Designing an antibody Fv against a Rieske domain-containing protein

A loop tryptophan, set between a proline and a histidine, is the landmark of this site on a Rieske domain-containing protein from Sedentaria. The binder is an antibody Fv. All structures and binding effects here are computed predictions, not laboratory measurements.

Target sequence: MADSNWHKVGDVTSLSRRRCHPLYAETNKNDDLVLLFARGQFHAMEAWCSHLGGPLFKGDIEDFQGRPHIMCPWHGYMFDVEKGTNSIGLRQEVFPTKVEEGHVWVQYKCPLKLEPIGR

Starting Fv: VH: EVQLVESGGGLVQPGGSLRLSCAASGFTLSDYQMHWVRQAPGKGLEWVAKIYLDTGVTYYADSVKGRFTISADTSKNTAYLQMNSLRAEDTAVYYCSRVESGSDNKAHDYWGQGTLVTVSS VL: DIQMTQSPSSLSASVGDRVTITCRASQDIDDDLAWYQQKPGKAPKLLIYSADDLESGVPSRFSGSRSGTDFTLTISSLQPEDFATYYCQQYRSSVITTFGQGTKVEIK

Here is the predicted structure of the unmutated complex.
């Protein structure tokens, strides 16, 4: 059984004003996620591009083939925000999100913060 | 020595077409993004388009979207800007420039000399 | 879109003066800002990247700084060869980059 809990990451109204938010993991930098907001839905995925580790939270969300994608700013690879897939077979792990009582939650192995952690 | 040399500028009537070339030397094109930036006479710099050479991904300024196409031929170490449906407001010096891929530092470290495009009746 | 408001649009200064030029971003751009020098009839030349990092070969009289969304280019002691137009550029967006309108620096 996966040992993952739901973690509150913030207020829906606040988080829906930007397309990307870095989510800082308490464990280490490699566990950081990016929270994405597209077409009224929140999505969560690994913060670092699977190609060479570019910062997806510095990227832009683009419509590609009728679906929202996050574009890595380093080499322009695009990942489906829901599936984490890419046209040439790269993958970003994606994580469940939910909205409850005006808050966004992410299911993940550790707590996530909206502010940088001194690690 | 890094060099970027633009060519293909000239006088064209509104509605016409023109193809600009940016010949690169002294570096491997696929390690970079190539950009076109233009400057209307007496005006400031306006970004036009870019291409990520590793992936072939392209982006355009709204003012040229649907009319201009950026491309590259890595075997010739050359980037191109195909300009269609030209308008008077496209009159400018067109510069090509490069930006290193794989880095958060996205400054334009080398520029060509520019090529003048004049769109006039 | 991120707008860059550059000021002043022009200035006159004497050799040896300290000159400051500012750019304000319409939203947070982190340190993703560059400064360029352009002399008449020439292509722009990179001076500063990442807000305050000096490009190789650029004289140390040039410096950059950031306070929030306000960015400053400083020339500590203006030289005759610094007559030029200066542009800031944001590159925070991975899609669109934006230049300021430019500041023309005239000697004397």
């Amino acid at each position: 059984m996966a040992d993952s809990n739901w973690h509150k990451v913030g207020d829906v109204t606040s988080l829906s004003r930007r397309r990307c938010h870095p989510l800082y993991a308490e464990t280490n930098k490699n566990d950081d996620l990016v929270l994405l907001f597209a077409r009224g839905q929140f999505h969560a995925m690994e913060a670092w591009c699977s190609h060479l580790g570019g910062p997806l939270f510095k990227g832009d969300i683009e419509d590609f083939q009728g679906r929202p994608h996050i574009m890595c700013p380093w080499h322009g690879y695009m990942f489906d925000v829901e599936k984490g897939t890419n046209s040439i077979g790269l993958r970003q792990e994606v994580f469940p999100t939910k909205v409850e009582e005006g808050h966004v939650w992410v299911q993940y192995k550790c707590p996530l913060k909206l502010e940088p952690i001194g690690r | 020595e890094v060099q970027l040399v633009e060519s293909g500028g000239g006088l064209v009537q509104p509605g016409g077409s023109l193809r600009l070339s940016c010949a690169a030397s002294g570096f491997t094109l696929s390690d970079y993004q190539m950009h076109w930036v233009r400057q209307a006479p007496g005006k400031g710099l306006e970004w036009v388009a870019k291409i990520y050479l590793d992936t072939g991904v392209t982006y355009y300024a709204d003012s040229v979207k649907g009319r201009f196409t950026i491309s590259a031929d890595t075997s010739k170490n050359t980037a191109y800007l195909q300009m269609n449906s030209l308008r008077a407001e496209d009159t400018a010096v067109y510069y090509c420039s490069r930006v290193e891929s794989g880095s958060d530092n996205k400054a334009h470290d080398y520029w060509g000399q520019g090529t003048l495009v004049t769109v006039s009746s | 879109d991120i707008q860059m408001t550059q000021s002043p649009s022009s200035l006159s200064a004497s050799v040896g003066d300290r000159v400051t030029i500012t750019c304000r971003a319409s939203q947070d751009i982190d340190d993703d800002l560059a400064w360029y020098q352009q002399k008449p009839g020439k292509a722009p030349k990179l001076l500063i990247y990442s807000a305050d990092d000096l490009e190789s070969g650029v004289p140390s009289r040039f410096s950059g700084s950031r306070s929030g969304t306000d960015f400053t280019l400083t020339i500590s002691s203006l030289q005759p060869e610094d007559f030029a137009t200066y542009y800031c550029q944001q590159y925070r967006s991975s899609v669109i980059t934006t230049f300021g309108q430019g500041t023309k620096v005239e000697i004397k």

Binder residues carry H: or L: for the heavy or light chain, and target residues have no prefix. Numbering is sequential along each chain and follows no antibody scheme.

At the start, H:D104 hydrogen-bonds to that tryptophan, W74, while CDR-H2 lies against M71 and the stretch from W74 to Y77. CDR-L3 gathers hydrogen bonds around D60. Each design is made from the best one so far, called the reference, and compared with it.

The first design combines H:S101Y and L:S93N, and predicted binding suffers. In the reference, H:S101 grazes W74 and H75, and L:S93 hydrogen-bonds to D60. The variant cannot be placed reliably, so crowding by the tyrosine and a disturbed bond to D60 are only possibilities. The starting Fv remains the reference.

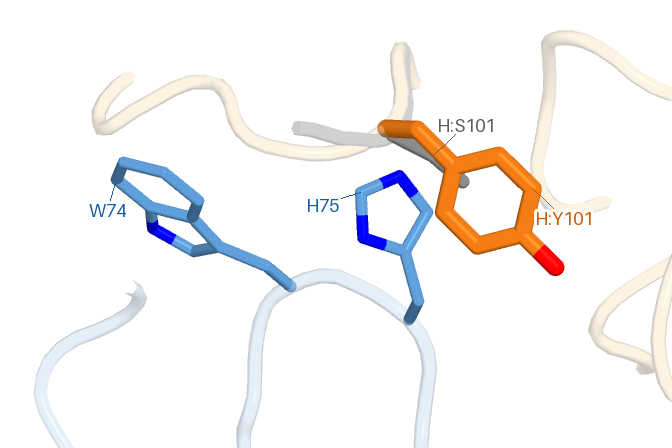
H:S101Y is laid onto the reference pose beside W74 and H75, with the old side chain gray, the new one orange and target residues blue. The close-ups each come from a single predicted structure, whose polar contacts are dashed; the description keeps to bonds found in a majority of the models.

If H:S101A and L:V95T are made, binding is likely to be better. The alanine skims W74 and H75 as the serine did. Threonine, similar in shape to valine, keeps the packing on D60 and E62 and the backbone bond to D60, while its hydroxyl adds a hydrogen bond to D60. Elsewhere, H:V57 meets M78 and H:K106 bonds to the P73 backbone. The hydroxyl is a plausible cause, but neither replacement is isolated. Both are carried forward.

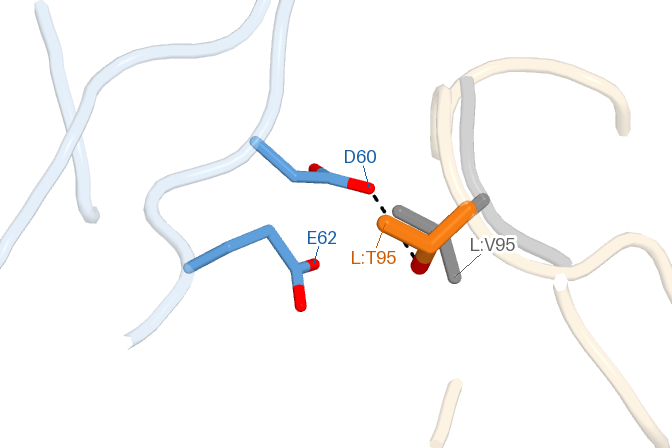
L:V95T is shown with D60 and E62.

In the predictions, H:G102E appears to boost binding greatly. Glycine hardly reaches W74 and H75, whereas glutamate lies against both and hydrogen-bonds to H75. H:Q33 also gains a bond to the W74 backbone. H:D104 gives up a salt bridge with K58 and its bond to W74, but the closer hold on this loop seems to outweigh those losses. This design becomes the reference.

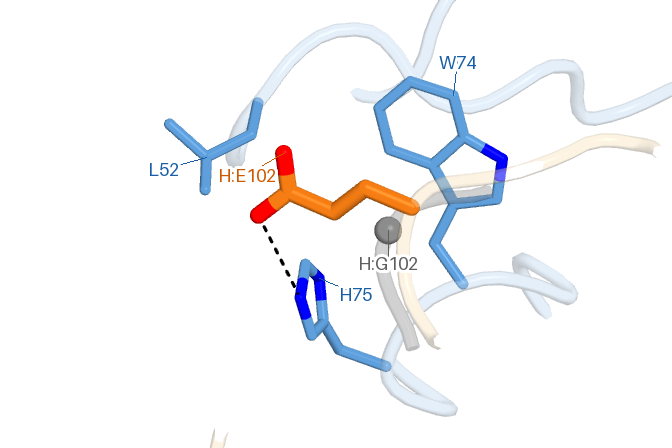
H:G102E is shown with L52, W74 and H75.

For H:A101S with H:E102D, the computed effect on binding is unfavorable. The serine makes firmer contact with H75 than alanine does, and H:D104 regains its bond to W74. The aspartate still touches W74 and bonds to H75, but no longer packs against the histidine. Since the charge is unchanged, glutamate's extra methylene may matter, though the serine could share the blame. Neither is kept.

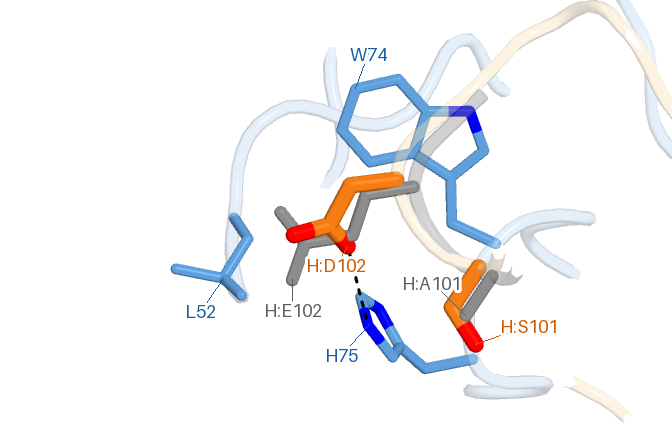
H:E102D and H:A101S are shown with L52, W74 and H75.

Relative to the reference, H:Y52F makes the Fv a roughly equivalent binder in the model. Either ring rests on M71, W74, H75 and G76, which suggests that the aromatic surface does the work and the hydroxyl adds little. The reference keeps its tyrosine.

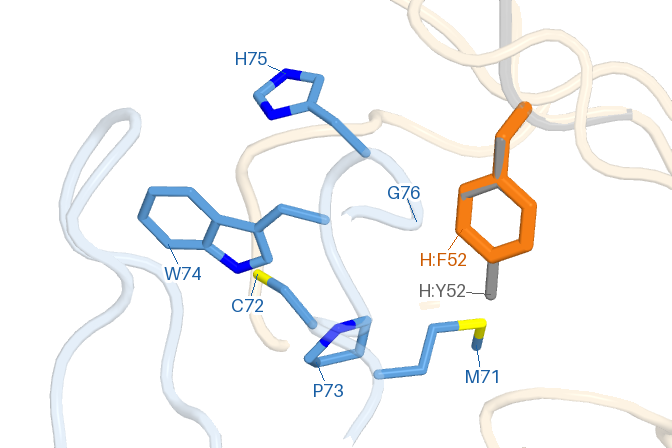
H:Y52F is shown against the target stretch from M71 to G76.

The Fv with H:E102Y and L:D28R is expected to bind far less avidly than the reference. It has no dependable pose, so only the old contacts can guide us. The replacements remove the glutamate that bonds to H75 and the aspartate that forms a salt bridge with R18. An arginine facing R18 could be repelled, and tyrosine may fit poorly beside W74 and H75. Both are dropped.

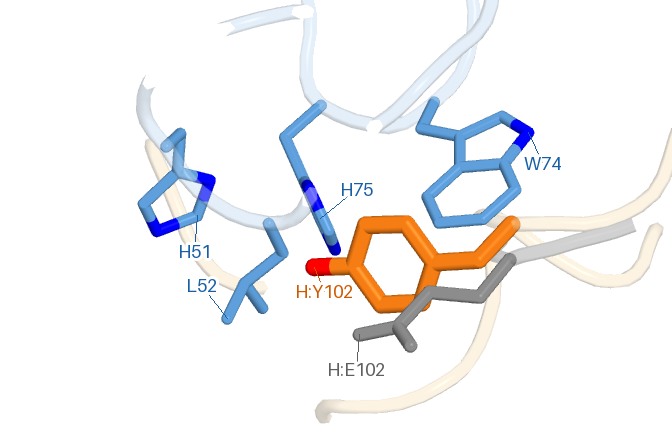
H:E102Y is laid onto the reference pose near H51, L52, W74 and H75.

With L:D32G and L:R92N, predicted binding suffers. L:D32 forms a salt bridge with K58, whereas glycine makes no lasting target contact. L:R92 bonds to the K58 backbone, whereas asparagine only brushes that residue. The bridge between L:D30 and R18 also goes. A looser hold on these basic residues probably explains the decline, and the reference stands.

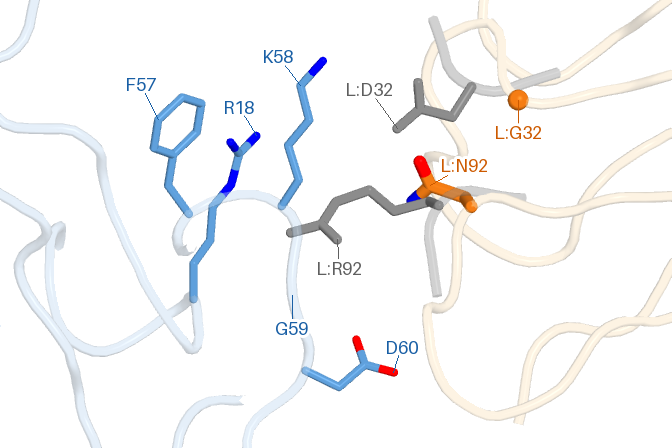
L:R92N and L:D32G are shown with R18 and the stretch from F57 to D60.

If H:S103P and H:D104G are made, binding is likely to be much poorer. In the reference, H:S103 lightly touches W74 and H:D104 leans on K58. No trustworthy pose emerges to show what replaces these contacts. Proline restricts a backbone and glycine loosens it, so the pair may reshape CDR-H3 next to H:E102. Neither is carried forward.

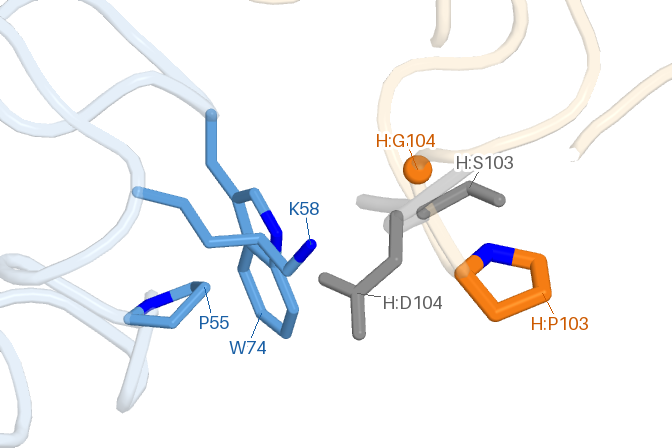
H:D104G and H:S103P are laid onto the reference pose near P55, K58 and W74.

In the model, H:D54H appears to be about neutral for binding. The aspartate sits against H75, and histidine keeps that contact while also reaching the target's H51. Neither the negative charge nor the added contact seems decisive here, and the aspartate stays.

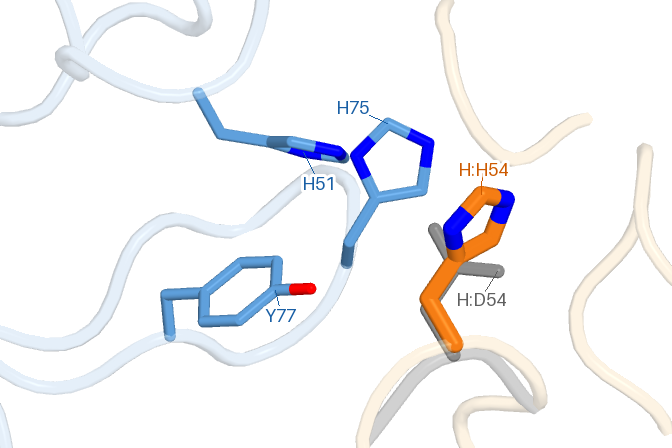
H:D54H is shown with the target's H51, H75 and Y77.

For H:A101S with H:S103F, the predicted effect on binding is strongly unfavorable. Before and after, H:101 only skirts P73, W74 and H75, and H:103 only grazes W74. H:Q33 loses its bond to the W74 backbone, but the contacts hardly explain so large a drop. The reference is unchanged.

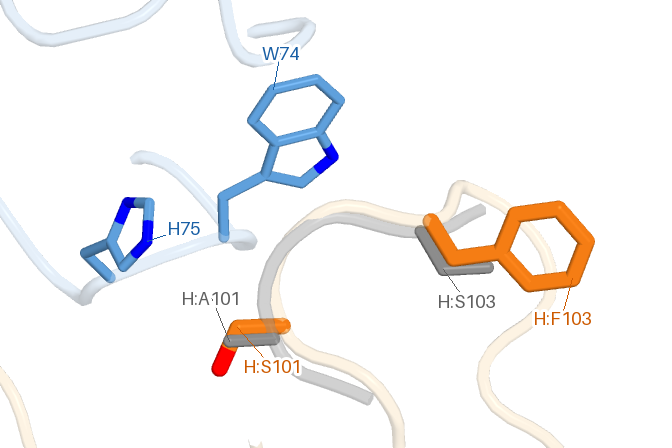
H:A101S and H:S103F are shown with W74 and H75.

Relative to the reference, H:A101V and L:D32K are predicted to make the Fv a far poorer binder. Its placement is too uncertain to read new contacts. Lysine puts a positive charge where L:D32 pairs with K58, so repulsion is a reasonable guess. Branched valine may also be awkward where alanine just reaches P73, W74 and H75. Both are discarded.

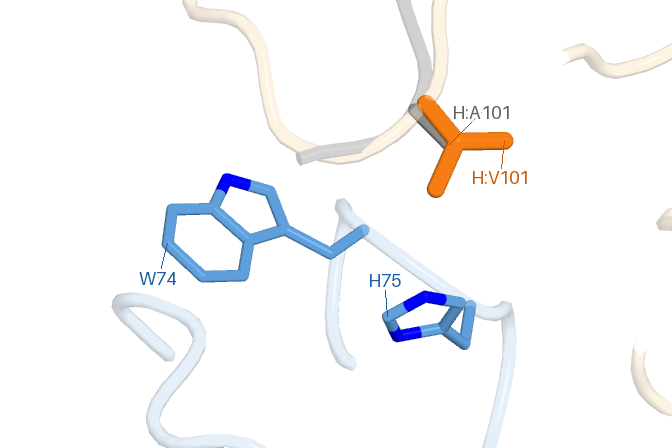
H:A101V is shown with W74 and H75.

The Fv with L:S93F is expected to bind less avidly than the reference. Serine's hydrogen bond to D60 gives way to ring packing on R19 and D60. Next door, L:S94 loses bonds to the D60 side chain and backbone, and H:Q33 loses its bond to W74. New contacts from H:V57 to G76, H:K106 to P73 and L:R92 to G59 do not make up the difference. D60 seems better served by a small polar partner, and the serine stays.

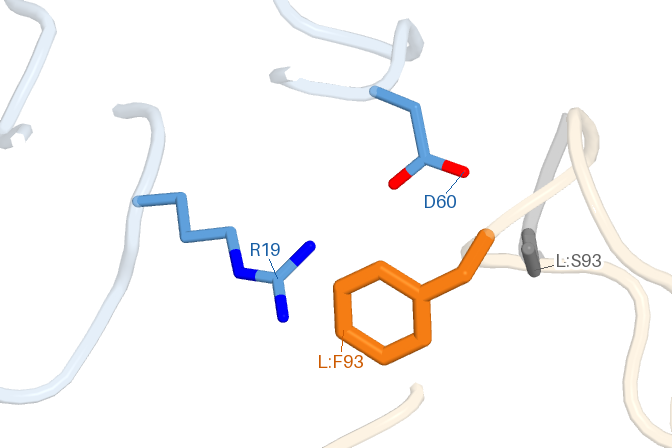
L:S93F is shown with R19 and D60.

With H:D104F and L:R92F, predicted binding improves. H:D104 rests only on K58, but phenylalanine spreads across W48, P55, F57 and K58, a largely nonpolar surface that suits an aromatic ring. At L:92, a bond to the K58 backbone is exchanged for packing against R18 and R19, where a ring may be more welcome than another positive charge. L:D30 gains a salt bridge with K58, while L:S94 loses a bond to D60. The credit cannot be divided between the replacements, and both enter the reference.

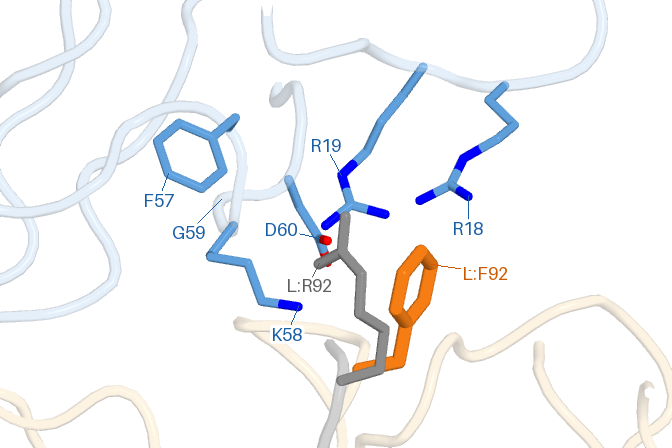
L:R92F is shown with R18, R19 and the stretch from F57 to D60.

If H:T55L and L:S94A are made, binding is likely to be comparable. Leucine keeps threonine's contact with Y77 but loses the contact with G76 and the bond to the H75 backbone. Alanine gives up serine's bond to the D60 backbone, yet still bonds to D60 through its own backbone, stays against P73 and adds G59. H:Y59 slips off E62. The two hydroxyls look dispensable, unless opposing effects cancel. The reference stands.

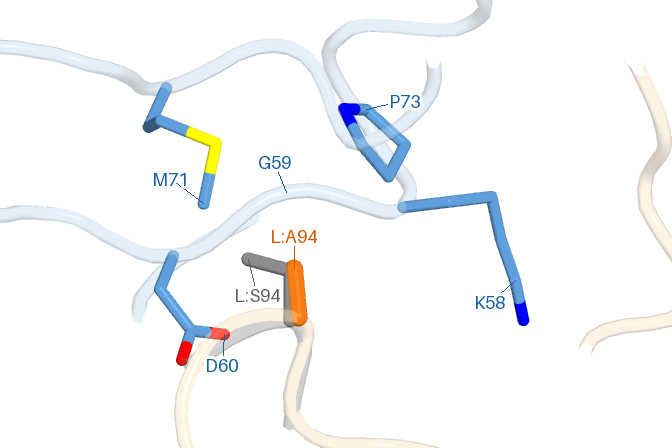
L:S94A is shown with K58, G59, D60, M71 and P73.

In the predictions, H:Y52F with H:V57A appears to be roughly neutral. Phenylalanine preserves tyrosine's packing on M71 and P73 through G76, while alanine lets go of M78. L:T95 picks up M71 and H:Y59 loses E62. The valine's contact with M78 seems to count for little, and neither replacement is adopted.

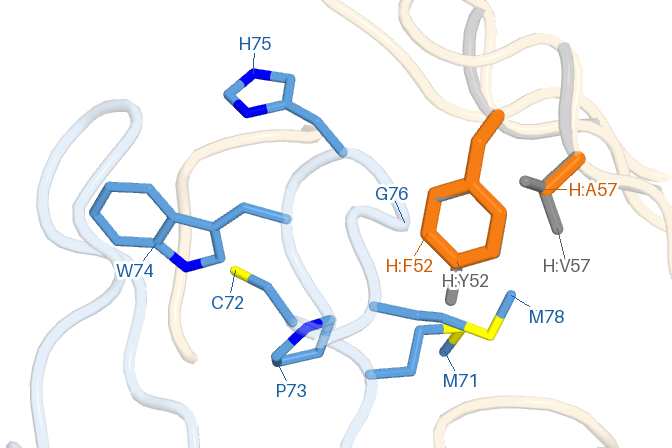
H:Y52F and H:V57A are shown with M71 through G76 and with M78.

For L:D28N with L:S94T, the computed effect on binding is unfavorable. Neutral asparagine reduces the salt bridge with R18 to a glancing contact. Threonine keeps serine's contacts with D60 and P73 and adds a hydrogen bond to D60. The lost charge pair is the likelier cause, though it is not tested alone. Neither is kept.

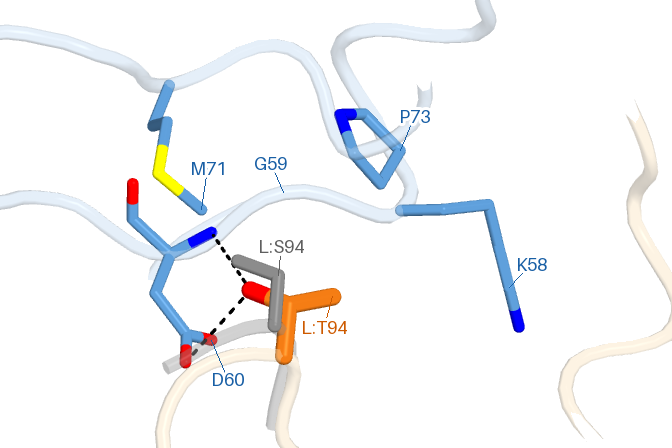
L:S94T is shown with K58, G59, D60, M71 and P73.

The best design overall carries H:S101A, H:G102E, H:D104F, L:R92F and L:V95T. It is predicted to bind far better than the starting Fv, and its interface is modelled with confidence.

Final Fv: VH: EVQLVESGGGLVQPGGSLRLSCAASGFTLSDYQMHWVRQAPGKGLEWVAKIYLDTGVTYYADSVKGRFTISADTSKNTAYLQMNSLRAEDTAVYYCSRVEAESFNKAHDYWGQGTLVTVSS VL: DIQMTQSPSSLSASVGDRVTITCRASQDIDDDLAWYQQKPGKAPKLLIYSADDLESGVPSRFSGSRSGTDFTLTISSLQPEDFATYYCQQYFSSTITTFGQGTKVEIK

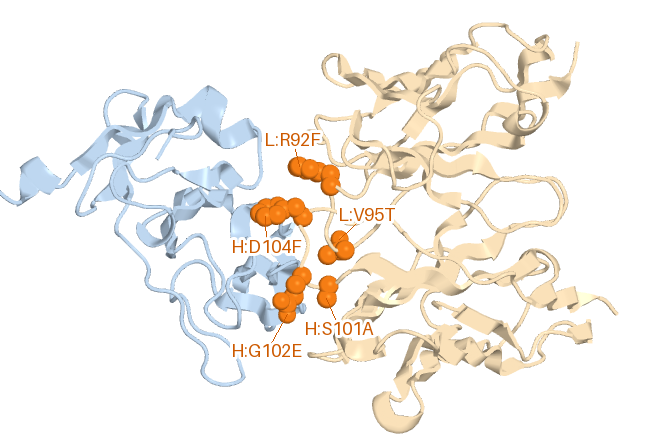
The whole final complex is shown with the target pale blue, the binder pale orange and the side chains that differ from the start as orange spheres.

The predictions most clearly favor glutamate at H:102, long enough to lie along W74 and H75 while bonding to the histidine. Against the same loop, either tyrosine or phenylalanine serves at H:52, and H:Q33 and H:K106 bond to the target backbone. Phenylalanines at H:104 and L:92 are favored as a pair, one on the surface around W48 and F57, the other against R18 and R19. The light chain fares best with acids at L:28, L:30 and L:32 facing R18 and K58, and small hydroxyl side chains at L:93 and L:95 for D60. Positions H:54, H:55, H:57 and L:94 appear to allow some change.

The predictions argue against a bulky ring at L:93. Less directly, because the evidence comes from paired replacements, they also favor keeping alanine at H:101 and avoiding a shorter or aromatic residue at H:102, proline or phenylalanine at H:103, glycine at H:104, and any loss or reversal of the negative charge at L:28 or L:32.